# Shaping a minibinder against a Burkholderiaceae hemerythrin-domain protein

The target is a hemerythrin HHE cation binding domain-containing protein from Burkholderiaceae, possibly just one domain of it.

Target sequence: MSLTTILKGEHQEIFRLLEACRDLGLTDAGRAKLKEAKALVMAHLAREDRSLYPQMQQHAVTKDLATSYASEMKGISQEVLTFFDSLERGKTGMDFARQMGAAIVHLRQRMTREEIRLYPAFDQHCA

Starting minibinder, 86 residues: VSVKELKKLYRKILRLVPDHPRVYSNIEFLFKYMLQDVSETKDPKEKQRLLRKYKRALSRLIEIFEKNPEMDGDEMLEAILEVFDD

Predicted starting complex, target first:
């Protein structure tokens, strides 16, 4: 199984967990799903840092793309952690619904960019 | 403003987005919590303020979707976020 296949699978599981949390709300079960999603996001980002970006940095064709995405992802990683902390502290009701909806939309947009640009470049030049 | 009126606007929005399953799901999710907020608000004055706020948001969303029938799902989702950010 290729690295980018693993990474795309992690994207799908992250959204499954977030959608389950959305549907359950901030009940005990929903909070458990949120913690599981946060852990998977952190592991996913670590896998990219450990296995994706270093290989792309070693190839002239992908080095600039990898540097650009890695720089952008540093800020995104902090935003993601801040976001999960806010959801864990959030009250149920419309504030939770707005925050969860925004998270799902914005994470999907960012992960789609990875799947359209970053991962195909890795597969073409580094796999 | 009443819950019945909000439901009418909600159903209209769902008819505007039948080809966009993620938009449809997001609207259903938000509406569930709008109704919960209203039901949990005990003060009649605060309940009416909340109902008016949600009516305005839903009406604005209808206006955006009707005036921009060419919007894709991502654009629709961003419009939802903007409308409910206030």
């Amino acid at each position: 199984m290729s690295l980018t296949t693993i990474l795309k699978g992690e994207h799908q599981e992250i959204f499954r967990l977030l959608e389950a949390c959305r549907d359950l709300g901030l009940t005990d079960a929903g909070r458990a799903k949120l913690k599981e999603a946060k852990a998977l996001v952190m592991a996913h980002l670590a896998r990219e840092d450990r296995s994706l970006y270093p290989q792309m940095q070693q190839h002239a064709v992908t080095k600039d793309l990898a540097t650009s995405y890695a720089s952008e992802m540093k800020g995104i990683s902090q935003e993601v952690l801040t976001f999960f902390d806010s959801l864990e502290r959030g009250k149920t009701g419309m504030d939770f619904a707005r925050q969860m909806g925004a998270a799902i939309v914005h994470l999907r947009q960012r992960m789609t960019r990875e799947e359209i640009r970053l991962y195909p470049a890795f597969d073409q030049h580094c796999a | 403003v009443s819950v019945k009126e909000l439901k009418k606007l909600y159903r209209k929005i769902l008819r505007l987005v039948p080809d966009h399953p993620r938009v449809y799901s997001n609207i259903e999710f938000l509406f569930k919590y709008m109704l919960q907020d209203v039901s949990e608000t005990k003060d009649p004055k605060e309940k009416q303020r909340l109902l008016r706020k949600y009516k305005r948001a839903l009406s604005r969303l209808i206006e955006i979707f009707e005036k921009n029938p060419e919007m894709d799902g991502d654009e629709m989702l961003e419009a939802i976020l903007e409308v409910f950010d206030d």

The site is mostly helical, running from target G93 to Q109 and taking in target R22 and D23. Binder helix 2 lays F29, L30, Y33 and M34 over the area around target M94, F96 and A97, with Y54 from helix 3 also touching M94. Binder helix 4 places L77 and L81 by target V105, and F84 by M94 and R98. Both chains have an R22, and mutations always refer to the binder.

All structures and binding outcomes here are computational estimates, and none has been measured.

## Helix 2 and the binder's C-terminal end

The first variant, Y33L, is predicted to diminish binding relative to the starting design. The tyrosine on helix 2 spreads across target G93, M94, F96 and A97, whereas the leucine variant cannot be placed on the target with confidence. Leucine may lack the reach and flat face to cover that patch, though there are no reliable new contacts to check.

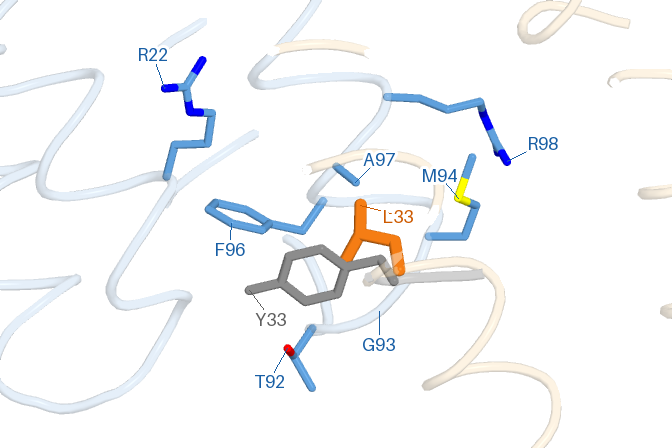
Y33L laid onto the earlier design's pose near target G93, M94, F96 and A97, with the old side chain gray, the new one orange and target residues blue. Throughout, dashed lines are the polar contacts of just the one model drawn; some don't hold up in repeat predictions, and the text doesn't count them.

L77S with D85K ranks higher than the starting design, making it the best design so far. On helix 4, the small serine still meets target V105, as leucine did. In the terminal loop, D85 had no stable contact and K85 only grazes target R98, while binder F84 loses its packing against M94. These contacts do not explain the gain, and neither mutation can be credited alone. Both carry forward.

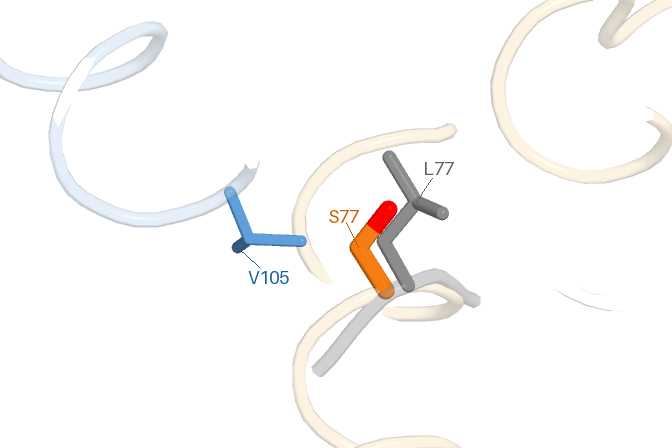
L77S beside target V105.

Adding Y33M and K85E is expected to give a weaker binder. Methionine keeps target G93, M94 and A97 but misses F96, and E85 brushes R98 much as lysine did. Binder L30 and D37 pick up contacts with M94, including a D37 hydrogen bond to its backbone, while S77 leaves V105. Losing the aromatic ring is a plausible cost, but the two mutations are not separated.

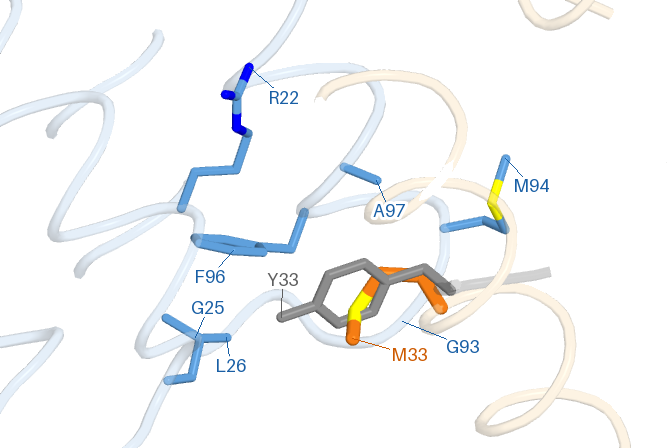
Y33M near target G93, M94, F96 and A97.

L30F, on helix 2, is predicted to boost binding and joins the best design so far. Leucine here touches only target A97, while phenylalanine extends to M94 and R98 as well. The broader ring probably fills space against the methionine and the arginine's long side chain. Elsewhere, binder L81 gains target G101, and D86 forms a backbone hydrogen bond with R98.

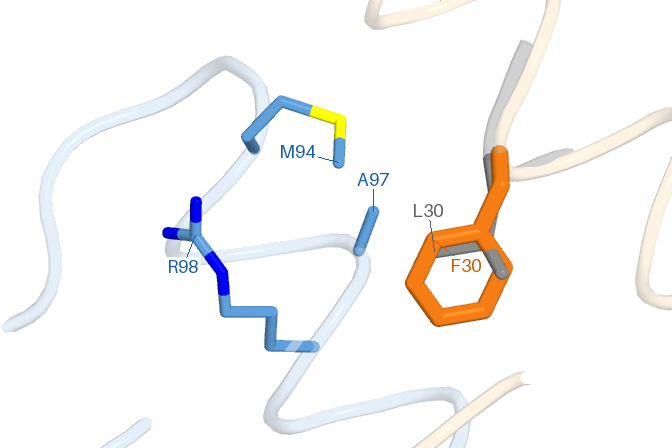
L30F with target M94, A97 and R98.

## Around target F96 and R98

With Y33I, the design ranks far lower than the best design so far. Isoleucine holds target G93, M94 and A97 but loses F96, and the D86 hydrogen bond to R98 disappears. New packing by binder E78 on V105 and F84 on R98 does not compensate. Since this mutation comes alone, it strengthens the inference that a short, branched side chain is a poor substitute for the tyrosine ring.

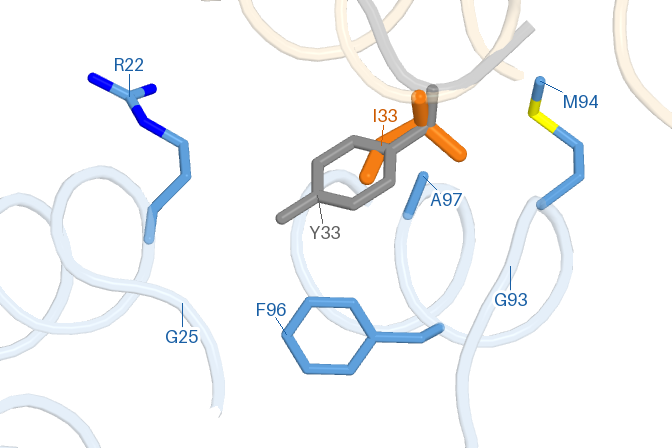
Y33I beside target G93, M94, F96 and A97.

K85N is expected to make a weaker binder. Both lysine and asparagine make only glancing contact with target R98, but the neighboring binder D86 loses its backbone hydrogen bond to that arginine. Position 85 may act through the shape of the tail, since charge alone would hardly favor a lysine next to an arginine.

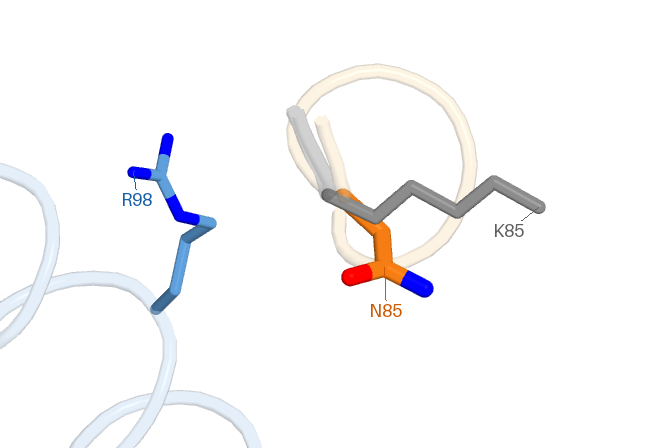
K85N next to target R98.

Pairing F29L with K85Q is predicted to diminish binding sharply. F29, on helix 2, rests against target R22, F96, A97 and M100, and leucine keeps all of these except F96. Q85 still just skims R98, and the D86 hydrogen bond is lost again, although binder Y33 gains one to the backbone of target L26. The missing ring, the altered tail or both could be responsible.

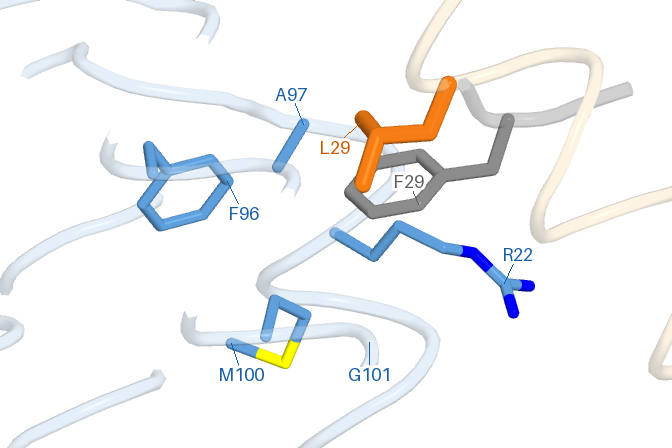
F29L among target R22, F96, A97 and M100.

The variant carrying D37K and D86E ranks much lower. In the best design so far, D37 on helix 2 lies against target M94, and D86 makes its backbone bond with R98. No dependable pose emerges for the variant, so whether the charge reversal or the longer terminal side chain is at fault remains open.

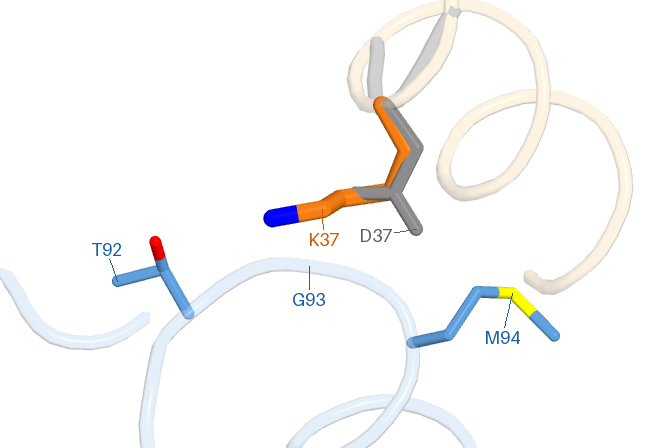
D37K laid onto the earlier design's pose, near target T92, G93 and M94.

## The target helix from M94 to R108

S77W is expected to be a much weaker binder. Serine touches target V105, and tryptophan touches both V105 and I104, so added contact is no guarantee of improvement. The bulky indole may keep helix 4 from seating well, though the contacts themselves do not show why the drop is so large.

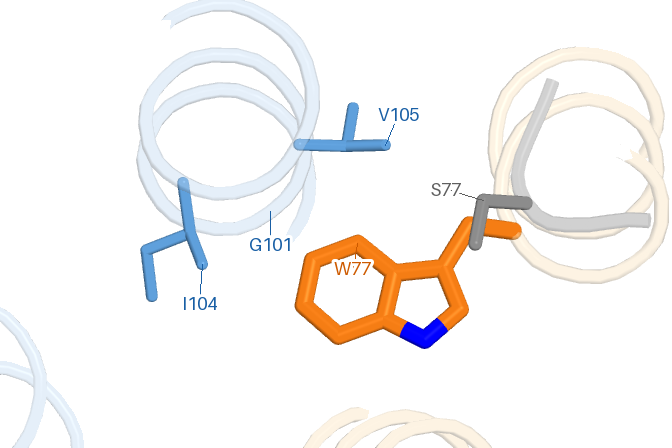
S77W by target G101, I104 and V105.

Predicted binding falls steeply with F29E and Y54R together. F29 had covered the patch around target F96 and M100, and Y54 on helix 3 had packed against M94, but the variant has no trustworthy placement. Putting charges against largely nonpolar surface is probably costly, because they must shed water to fit there. How much each mutation contributes is unknown.

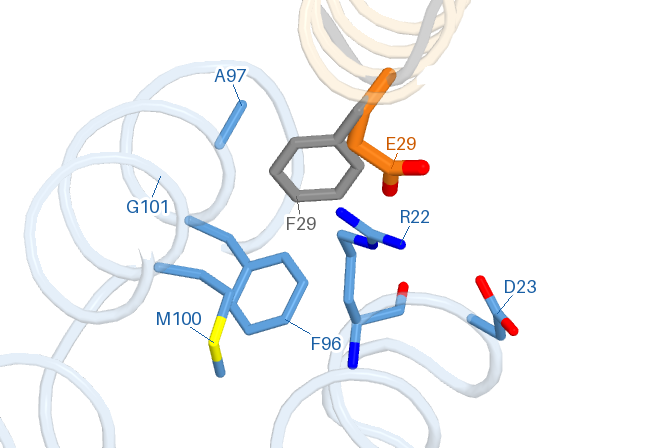
F29E laid onto the earlier design's pose, near target R22, F96, A97 and M100.

R22F combined with Y33M ranks lower. Binder R22, on helix 2, packs against target R108 despite their shared positive charge. Phenylalanine removes that pairing and reaches I104 and V105 as well as R108. M33 keeps F96 this time but loses M94, while binder D37 gains contact with G93 and a hydrogen bond to the M94 backbone. Methionine again covers only part of the tyrosine's patch, which could mask any benefit from F22.

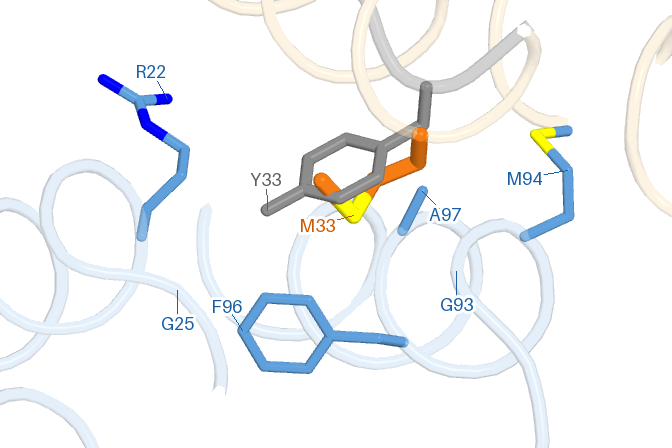
Y33M with target G93, M94, F96 and A97.

On its own, R22K is predicted to diminish binding. Lysine packs against target R108 and brings a positive charge close to it, just as arginine does, so the contacts offer no explanation. Arginines can stack their flat guanidinium groups, which lysine cannot do, but that is only a possible reason.

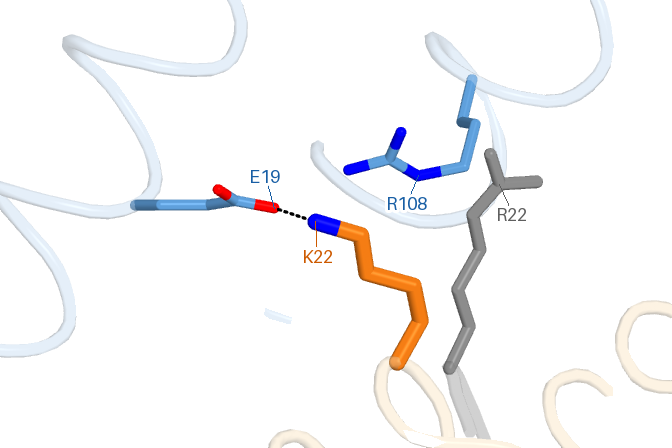
R22K near target E19 and R108.

## Helix 4 against target G101, A102 and V105

L81F ranks far below the best design so far. Leucine nestles against target G101, A102 and V105, whereas phenylalanine retains only A102. Binder S77 also leaves V105 and E78 loses its hydrogen bond to H106, although binder N26 gains one to target R22. The ring seems to disturb the fit of its neighbors along helix 4.

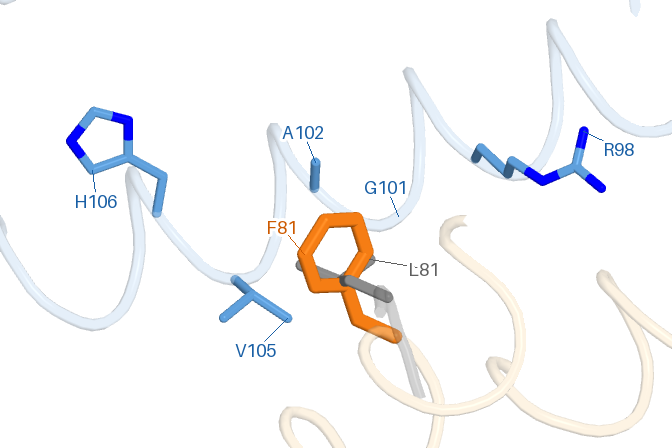
L81F facing target G101, A102, V105 and H106.

L81Y is also expected to be a far weaker binder. Tyrosine keeps leucine's contacts with target G101, A102 and V105, and binder D74 and E78 gain packing on R108 and V105, respectively. Yet the S77 contact and the E78 bond to H106 vanish again, as does the D86 bond to R98. Glycine and alanine let a partner helix come close, and both aromatics may be too large to preserve that snug arrangement.

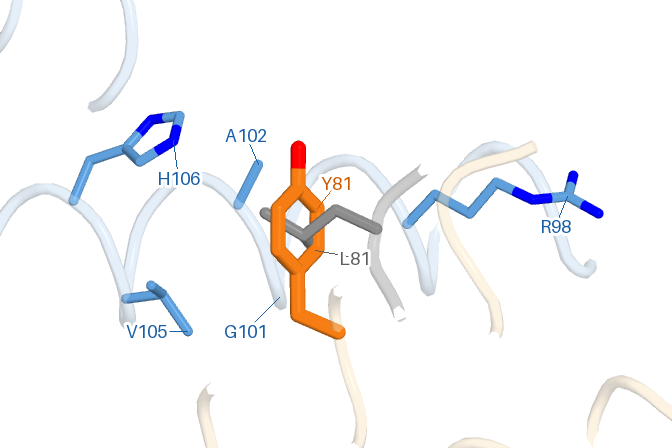
L81Y facing target R98, G101, A102, V105 and H106.

## The middle of helix 2

Together, F29I and F30Y are predicted to diminish binding greatly. The two phenylalanines had spanned target R22, M94, F96, A97, R98 and M100, and the variant yields no reliable complex. Isoleucine removes a ring and tyrosine adds a hydroxyl that may be awkward to bury, but their effects cannot be told apart.

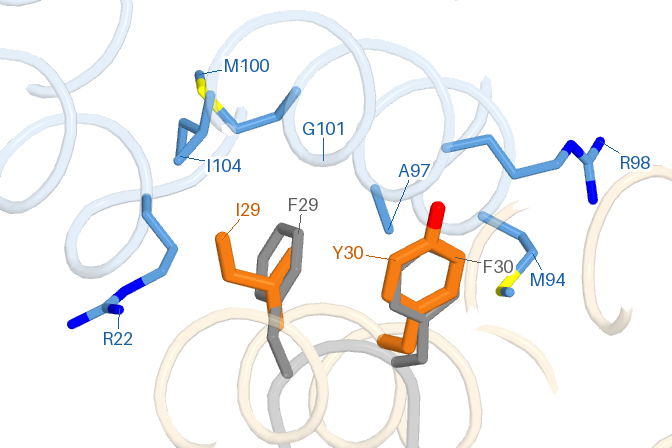
F29I and F30Y near target R22, M94, A97, R98 and M100.

F29L with E78W ranks much lower. Leucine once more loses target F96. On helix 4, tryptophan trades the glutamate's hydrogen bond to H106 for packing against V105, H106 and Q109, and binder S77 comes off V105. Both F29L variants fare poorly, which suggests the ring matters, though each includes another mutation.

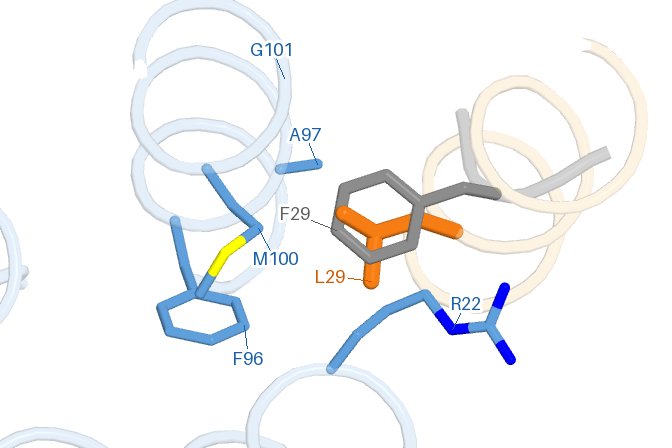
F29L beside target R22, F96, A97 and M100.

S25K with N26L is expected to be a stronger binder, and both mutations are kept. K25 only brushes target R22, as serine did. N26 had faint contact with target R22 and V105, whereas L26 packs properly against V105. A nonpolar partner for that valine is the likelier source of the gain, but no variant isolates it.

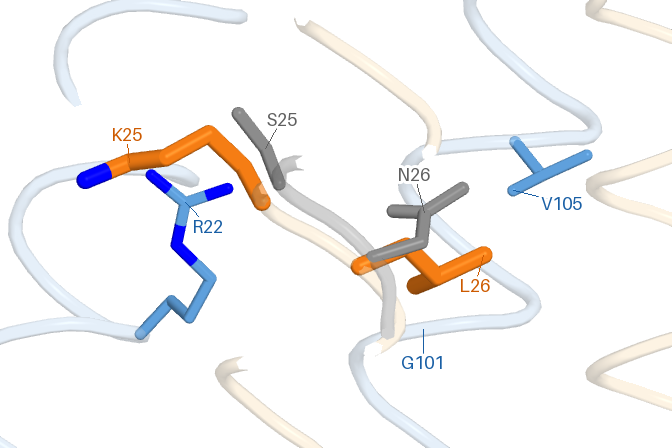
S25K and N26L near target R22, G101 and V105.

## What this target wants

The best design overall carries S25K, N26L, L30F, L77S and D85K. It ranks far higher than the starting design, and its interface is predicted with confidence.

Final sequence: VSVKELKKLYRKILRLVPDHPRVYKLIEFFFKYMLQDVSETKDPKEKQRLLRKYKRALSRLIEIFEKNPEMDGDEMSEAILEVFKD

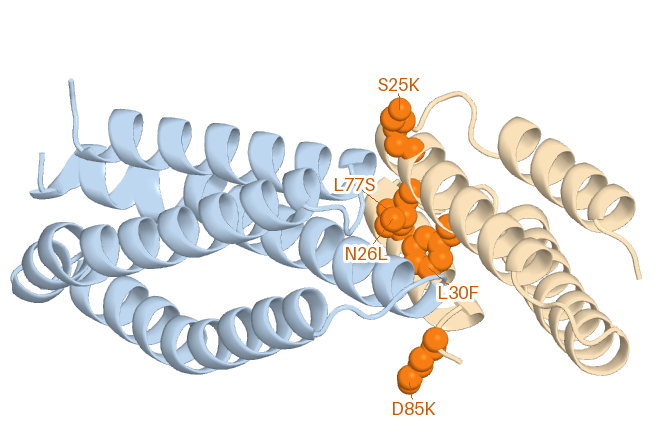
The final complex, with the target pale blue, the binder pale orange and side chains that differ from the start as orange spheres.

The predictions favor an aromatic face on binder helix 2: F29 against target F96 and M100, F30 across M94, A97 and R98, and Y33 over G93, M94, F96 and A97. Binder M34, Y54 and F84 complete the nonpolar surround of M94.

Near target V105, they favor more modest side chains: leucine at binder 81, serine over tryptophan at 77, and probably leucine at 26. At the edges, the preferred design has binder E78 hydrogen bonding to target H106 and Q109, arginine at 22 against R108, and lysine at 85 beside R98, although the reasons for the last two are uncertain.

The changes predicted to be worth avoiding are aliphatic replacements for Y33 and bulky rings at 77 or 81. Replacing F29 or putting charges on the nonpolar patch also looks unfavorable, with the caveat that this evidence comes only from paired mutations.